Tuning a helical minibinder against an AMP-binding enzyme C-terminal domain

The surface covered by this binder ran along the strand and tail at the end of the target chain, with a tryptophan-bearing patch on one side and a group of acidic side chains on the other. The target was an AMP-binding enzyme C-terminal domain-containing protein from Bilateria, and the binder was a 63-residue minibinder that met it with two helices and the loop between them. All structures and binding changes described here came from computation, with nothing measured at the bench.

Target sequence: MLKVDYHDAVFVVGALDETLILRGMRYHPIDIENSVMRAHKRIAECAVFTWTNLLVVVAELDGPETEALDLVALITNTVLEEHHLIVGIVVIADPGTVPINSRGEKQRMHLRDGFLADQLDPIYVAYNM

Starting binder sequence: SERRLRRLKREKVVVEEMQEYVRRNEDYLKRFYSDEDLEKIREFLARNLSRVEREIAELEAQN

Backbone model:
Amino acid sequence: MLKVDYHDAVFVVGALDETLILRGMRYHPIDIENSVMRAHKRIAECAVFTWTNLLVVVAELDGPETEALDLVALITNTVLEEHHLIVGIVVIADPGTVPINSRGEKQRMHLRDGFLADQLDPIYVAYNM
Amino acid sequence: SERRLRRLKREKVVVEEMQEYVRRNEDYLKRFYSDEDLEKIREFLARNLSRVEREIAELEAQN
């Protein structure tokens, strides 16, 4: 049974690239990413990862930059409602920001490295801690 | 360019506000984040602010 009490979570970096561990529960990034992708048609791509016990969502906005703040709210609410997770950081970025290899696989750890090095040139970054 | 500068200035405001939030709410945040994680977050915010301020200054000097 999923516990929704964020205060008791034990953050452990998962042994599998595709598994996030938050609050002692396993999540597949693709499930969260799919929820986000369905929330708005102007989200061109989405990738998630964890850092410092924070869920980070990077979403590509294919549309006017003025929509970024509304998109932050939509993403945050969608992930909370569907997965009972607080998104700690939302990054709204240009299309093409999420690295995808020649086999079509998202490179989430490369994205994380780029985020931590401040290399994404984000349209907007929102924090919720 | 003008787009990059706009984004940097927006990022600066957000980072400064987040630094203030972390400072004001340290006791609360320690209930959910380890001291190590909070220190990593502080270092991340400080480094990003320094980089953003440098890039803003560089872009403004070009004009």

At the outset, the binder's first helix brought arginines to target E65, D94 and D121, then continued past target Y124 and Y127 to M129. Its second helix lay across target W51, T52, F115, L116 and D118. Each candidate was made by mutating the best design so far, called the incumbent, and was compared with it. Mutations always refer to the binder.

The first candidate combined L45E and R47N in the second helix. In silico, the pair sharply lowered affinity for the target. Binder L45 had rested against target Y127, and R47 had hydrogen-bonded to the backbone of target L116. The candidate could not be placed reliably, so its new contacts were unknown. A charge beside an aromatic ring and a shorter reach at position 47 were both plausible costs.

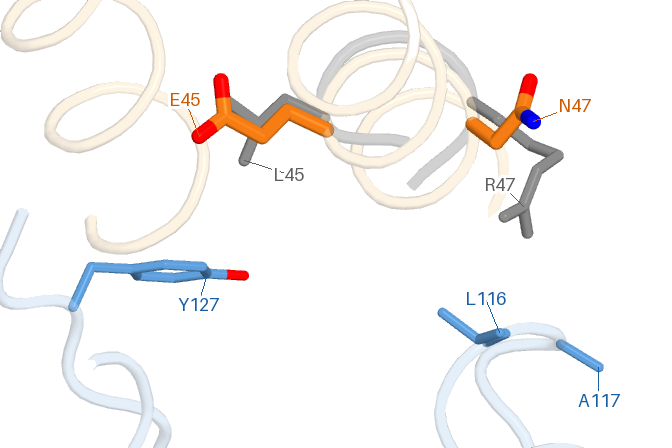
L45E and R47N laid onto the earlier pose near target L116 and Y127, with old side chains in gray, new ones in orange and target residues in blue. Throughout, dashed lines are the polar contacts of just the one model drawn; the text goes by what most predictions agree on, which may be fewer bonds.

Next came K40E, also in the second helix, best thought of as a predicted upgrade to binding. The lysine had touched only target T52. The glutamate kept that contact, leaned against target W51 and formed a hydrogen bond with it. A carboxylate can accept a hydrogen bond where a lysine's charged tip can only donate, which probably suited this spot. K40E was carried forward in the new incumbent.

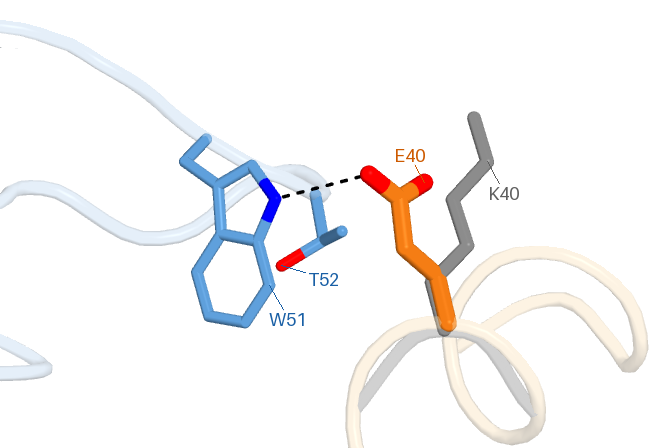
K40E beside target W51 and T52.

Per the model, R10K in the first helix probably did not alter affinity. The arginine had hydrogen-bonded to the backbone of target I123 and lain against Y124, whereas the lysine only grazed I123. Those contacts seemed to be dispensable, and the incumbent stayed in place.

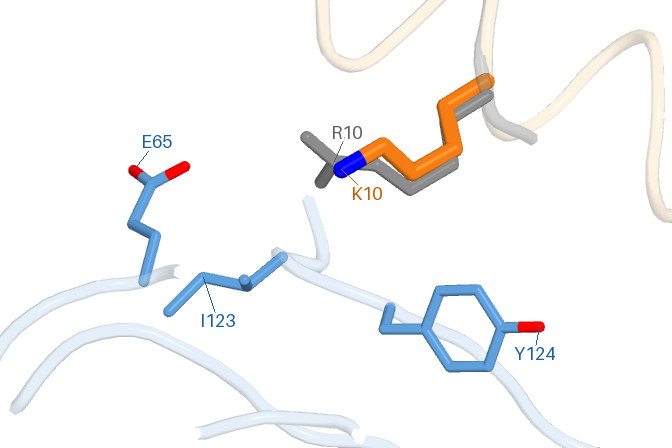
R10K near target I123 and Y124.

The pairing of R10W with L29W, both in the first helix, was predicted to be strongly unfavorable for binding. Binder W10 gave up the bond to target I123 but touched L69 and Y124, while W29 met target M129 as the leucine had. Elsewhere, binder Y21 lost its hydrogen bond to the M129 backbone, and Y33 lost contact with that residue. The added bulk may have disturbed the fit around the target's tail, although neither tryptophan was tested alone.

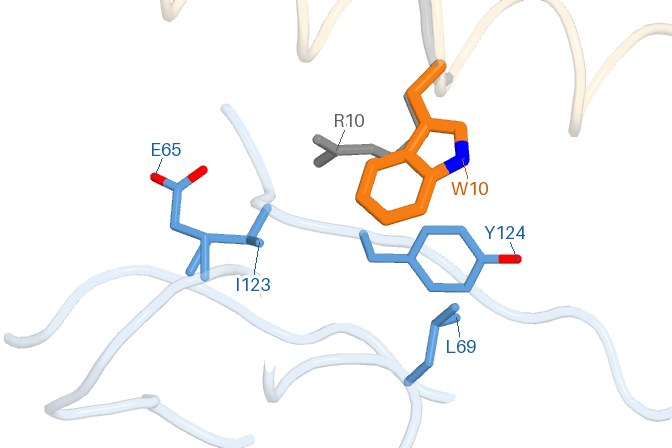
R10W near target L69, I123 and Y124.

For R4Y with E11Y, again in the first helix, the computed result was weaker binding. Binder Y4 still touched target D121 but could not keep the arginine's salt bridge. Y11 replaced a glutamate that had sat close to the like charge of target D118, and it reached V125. Binder R51 also lost a hydrogen bond to the D118 backbone. The lost polar contacts may have outweighed any relief from repulsion.

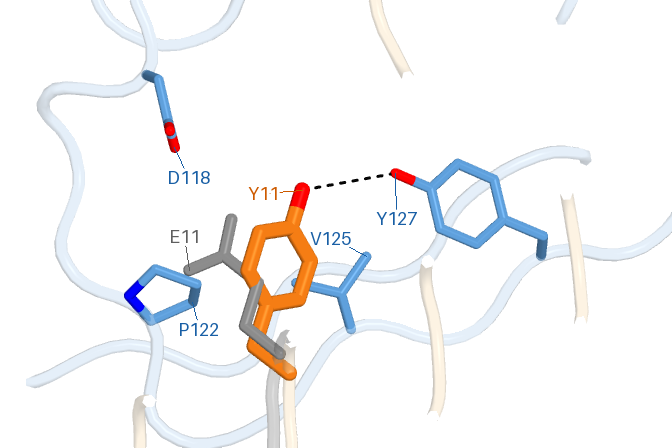
E11Y near target D118 and V125.

When D37P was introduced into the second helix, the predicted verdict for binding was impairment. Like the aspartate, the proline sat against target T52, and it added a hydrogen bond through its own backbone. However, binder E40 traded its contacts with target W51 and its snug fit against T52 for a hydrogen bond to T52. The rigid ring thus appeared to undo the arrangement that K40E had brought.

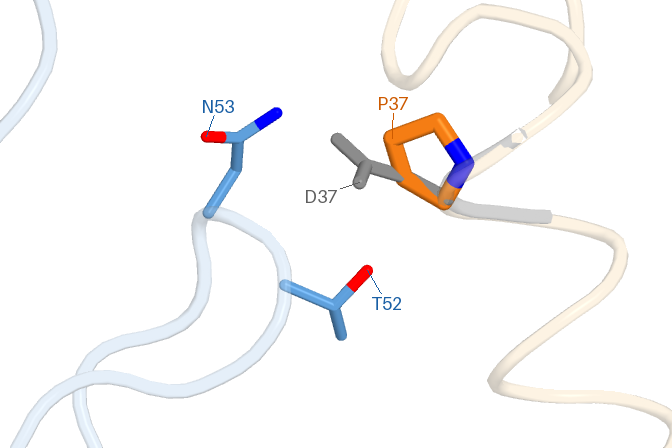
D37P beside target T52 and N53.

In silico, R4P in the first helix together with Y33H in the loop left affinity about where it was. The proline made no lasting contact with the target, but binder R3 took over the salt bridge to target D121 and added one to D118. H33 kept the tyrosine's contact with target M129 and let go of L54. The neighboring arginine may have compensated for the missing one. Neither mutation was kept from this candidate.

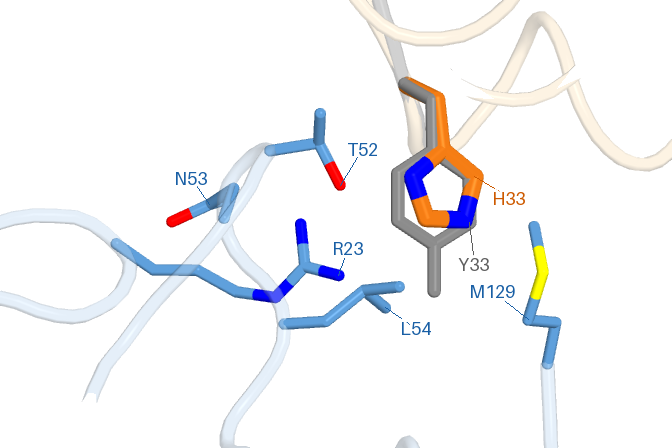
Y33H near target L54 and M129.

The combination of F44Y and R47A in the second helix amounted to a major predicted downgrade. Binder F44 had nestled among target W51, F115, L116 and Y127, while R47 only brushed L116 in the incumbent. No trustworthy bound arrangement emerged, so this candidate could not show whether the added hydroxyl, the removed arginine or both were responsible.

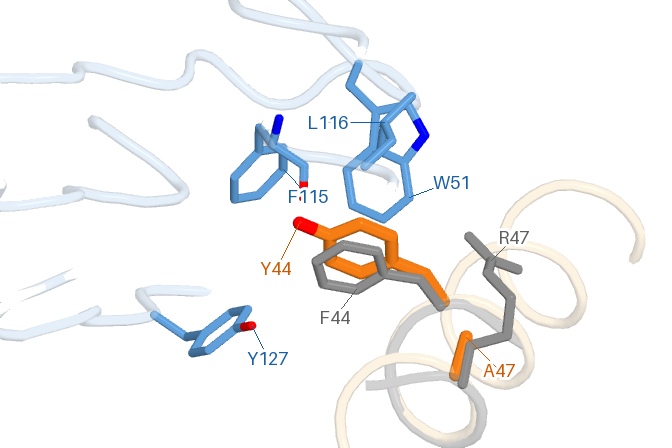
F44Y and R47A laid onto the earlier pose near target W51, F115, L116 and Y127.

Y33H was then paired with R51F in the second helix, and per the model this probably boosted affinity. H33 again held target M129 without L54. Binder F51 lay against target D118, as the arginine had, but without its backbone hydrogen bond. Since both residues lost contacts, the contact pattern did not explain the gain. The earlier neutral candidate containing Y33H had also carried R4P, so it could not settle the credit. Both Y33H and R51F joined K40E in the new incumbent.

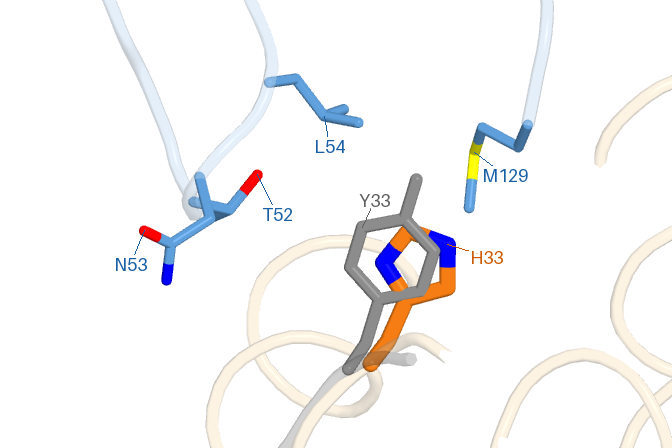
Y33H with target T52, N53, L54 and M129.

R7E with L29V, both in the first helix, was computed to be highly unfavorable. Binder R7 had formed salt bridges with target E65, D94 and D121, hydrogen-bonded to the D121 backbone and rested on I123. L29 had touched target M129. The model found no dependable placement for this candidate. Putting a negative charge into an acidic cluster was the likelier cause, though the smaller valine might have contributed.

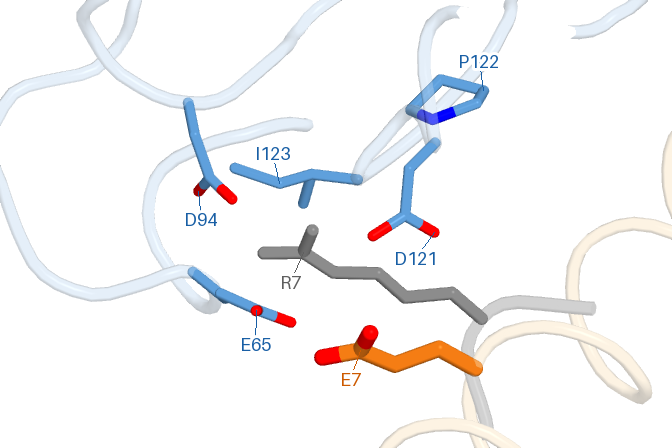
R7E laid onto the earlier pose near target E65, D94, D121 and I123.

For V14T in the first helix, the computation gave essentially unaltered binding. The valine had touched target Y124 and Y127, and the threonine retained only Y127. The two side chains have nearly the same branched shape, which may be why the added polarity was tolerated. The incumbent kept its valine.

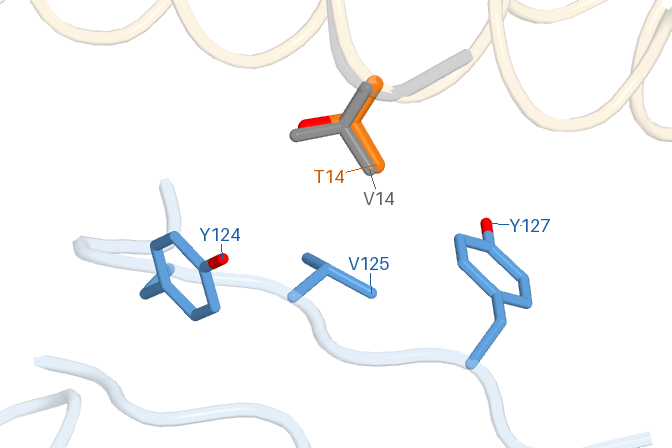
V14T beside target Y124 and Y127.

With F44Y introduced on its own, the predicted verdict was no real change, and it was not adopted. The tyrosine stayed against target W51, F115 and L116 but lost Y127, which binder L45 picked up. Binder N48 switched from simply touching target D118 to hydrogen-bonding with it. The site evidently had room for a hydroxyl. This cast suspicion on R47A, or on the pairing, in the earlier double mutant, although the incumbent had changed since then.

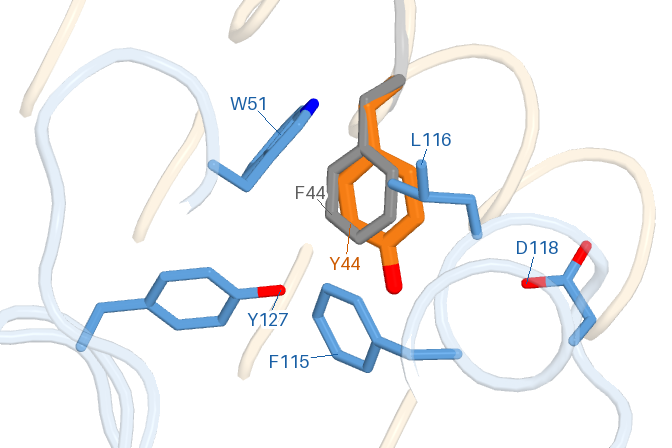
F44Y among target W51, F115, L116 and Y127.

In silico, D37E with F51V, both in the second helix, lowered affinity. Binder E37 still touched target T52 but lacked the hydrogen bond that the aspartate made to N53 in this incumbent, and V51 hardly reached target D118. Binder H33 moved from target M129 to L54 and the T52 backbone, the backbone of binder F32 bonded to target N53, and binder V14 lost target Y124. Either mutation could have driven the decline, and the new loop contacts apparently did not make up for it.

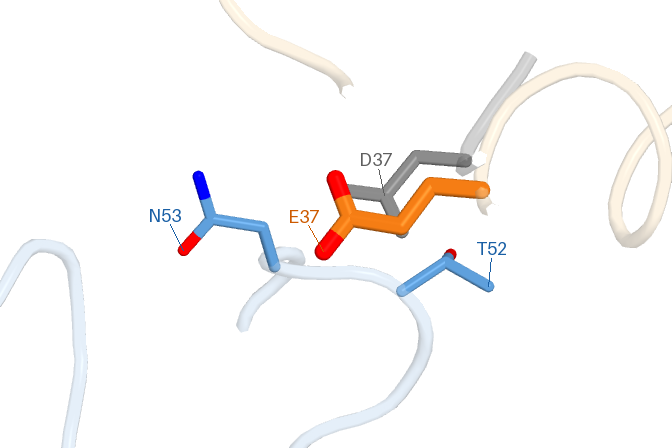
D37E beside target T52 and N53.

E11K in the first helix counted as a steep predicted downgrade. The glutamate had sat near the negative charge of target D118, and the lysine turned that apparent repulsion into a salt bridge. Meanwhile, binder N48 lost its contact with D118, and target Y127 passed from binder F44 to L45. Similar shifts had been harmless with F44Y, so the contacts did not account well for so large a drop. An attractive new charge pair was no guarantee of a better predicted interface.

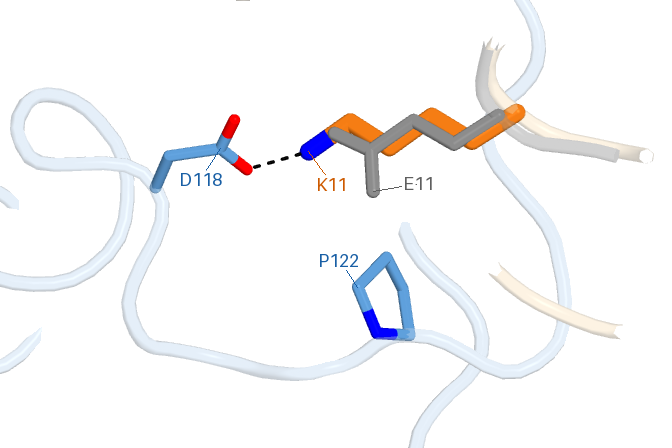
E11K near target D118 and P122.

Per the model, R10M probably made no difference to affinity, and the incumbent stood. The methionine stayed against target Y124 but lost the hydrogen bond to the I123 backbone. Taken with R10K, this suggested that a long, flexible side chain was enough here, whether charged or not.

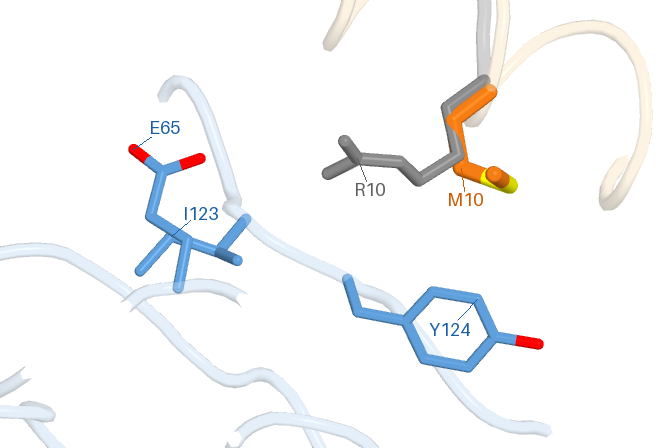
R10M near target I123 and Y124.

R7Q with E11M was predicted to be very unfavorable for binding. Glutamine removed the positive charge that had engaged target E65, D94 and D121, and methionine removed the acid near target D118. The resulting complex was too uncertain for its contacts to be read. Losing the salt bridges was a natural explanation, but E11K had shown that position 11 was sensitive in its own right.

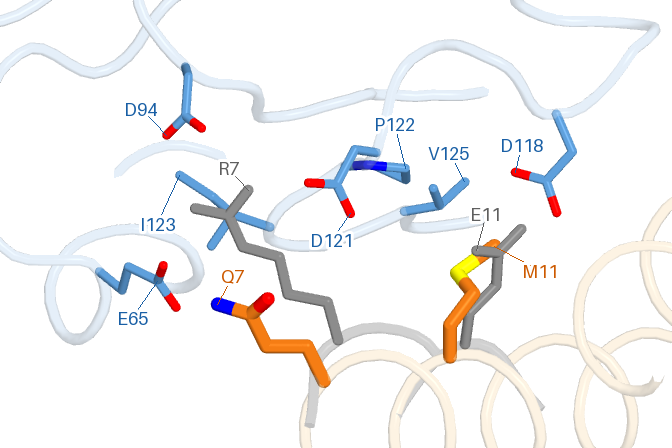
R7Q and E11M laid onto the earlier pose near target E65, D94, D118 and D121.

For Y21Q in the first helix with E40D in the second, the computed result was much weaker binding. Binder Y21 had lain against target M129 and hydrogen-bonded to its backbone, while E40 had bonded to target W51 and touched T52. No reliable complex was obtained. Both replacements were shorter and may have fallen short of their partners, but their effects could not be separated.

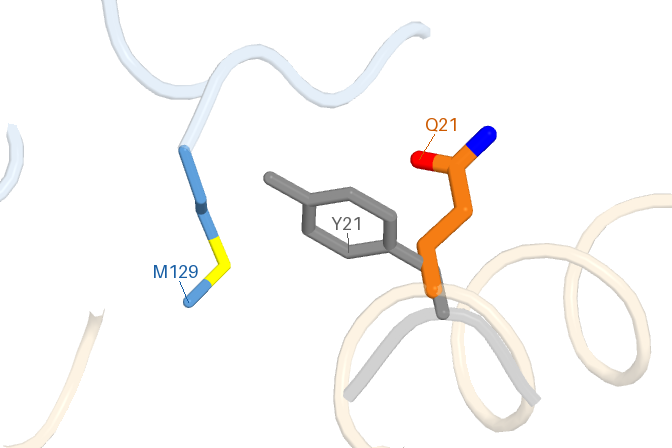
Y21Q laid onto the earlier pose beside target M129.

When F44N was introduced, the predicted verdict was severe impairment. The phenylalanine had filled the space among target W51, F115, L116 and Y127, and with asparagine the model could no longer settle on how the binder sat. Given that tyrosine had been tolerated, the site appeared to need a large ring against its hydrophobic walls, which a small polar amide could not supply.

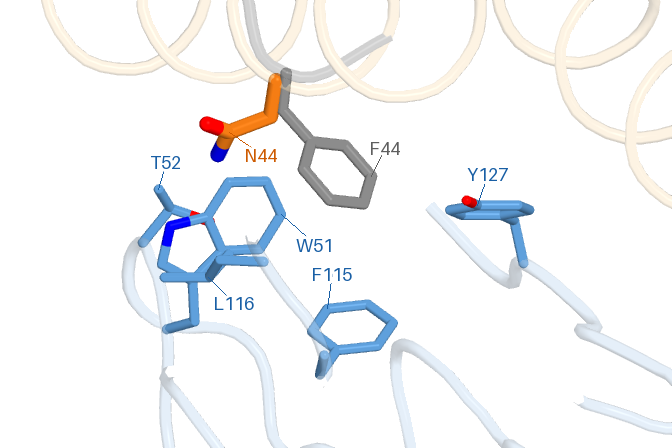
F44N laid onto the earlier pose among target W51, F115, L116 and Y127.

The best design overall carried Y33H, K40E and R51F. It was predicted to bind better than the starting design, and its interface was modelled with confidence.

Final binder sequence: SERRLRRLKREKVVVEEMQEYVRRNEDYLKRFHSDEDLEEIREFLARNLSFVEREIAELEAQN

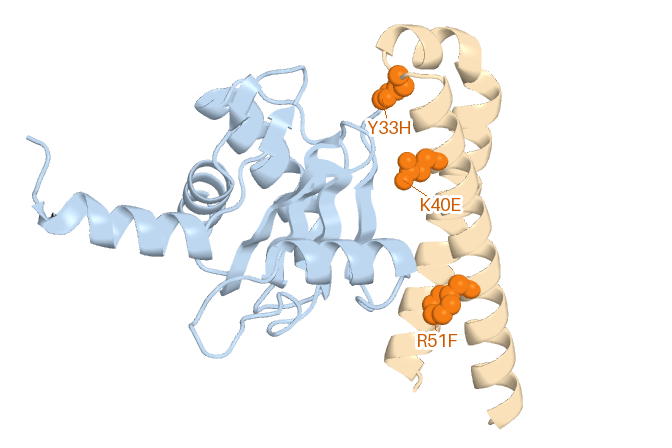
The whole final complex, with the target in pale blue, the binder in pale orange and the side chains changed from the start as orange spheres.

For this target, the predictions favored an aromatic ring at binder position 44, either phenylalanine or tyrosine, against target W51, F115 and L116, and a glutamate at position 40 able to hydrogen-bond with target W51. They also supported keeping R7 in the acidic cluster of target E65, D94 and D121, and Y21 and L29 around target M129, though those positions were only mutated in pairs. H33 and F51 were favored together. Position 10 accepted lysine or methionine, and position 14 accepted threonine.

The predictions argued against a small polar residue at 44, proline at 37 and lysine at 11, where the original glutamate was preferred despite its closeness to target D118. On the less certain evidence of paired mutations, they also discouraged removing R7 or R47, placing tryptophans at 10 and 29, and shortening the side chains at 21 and 40.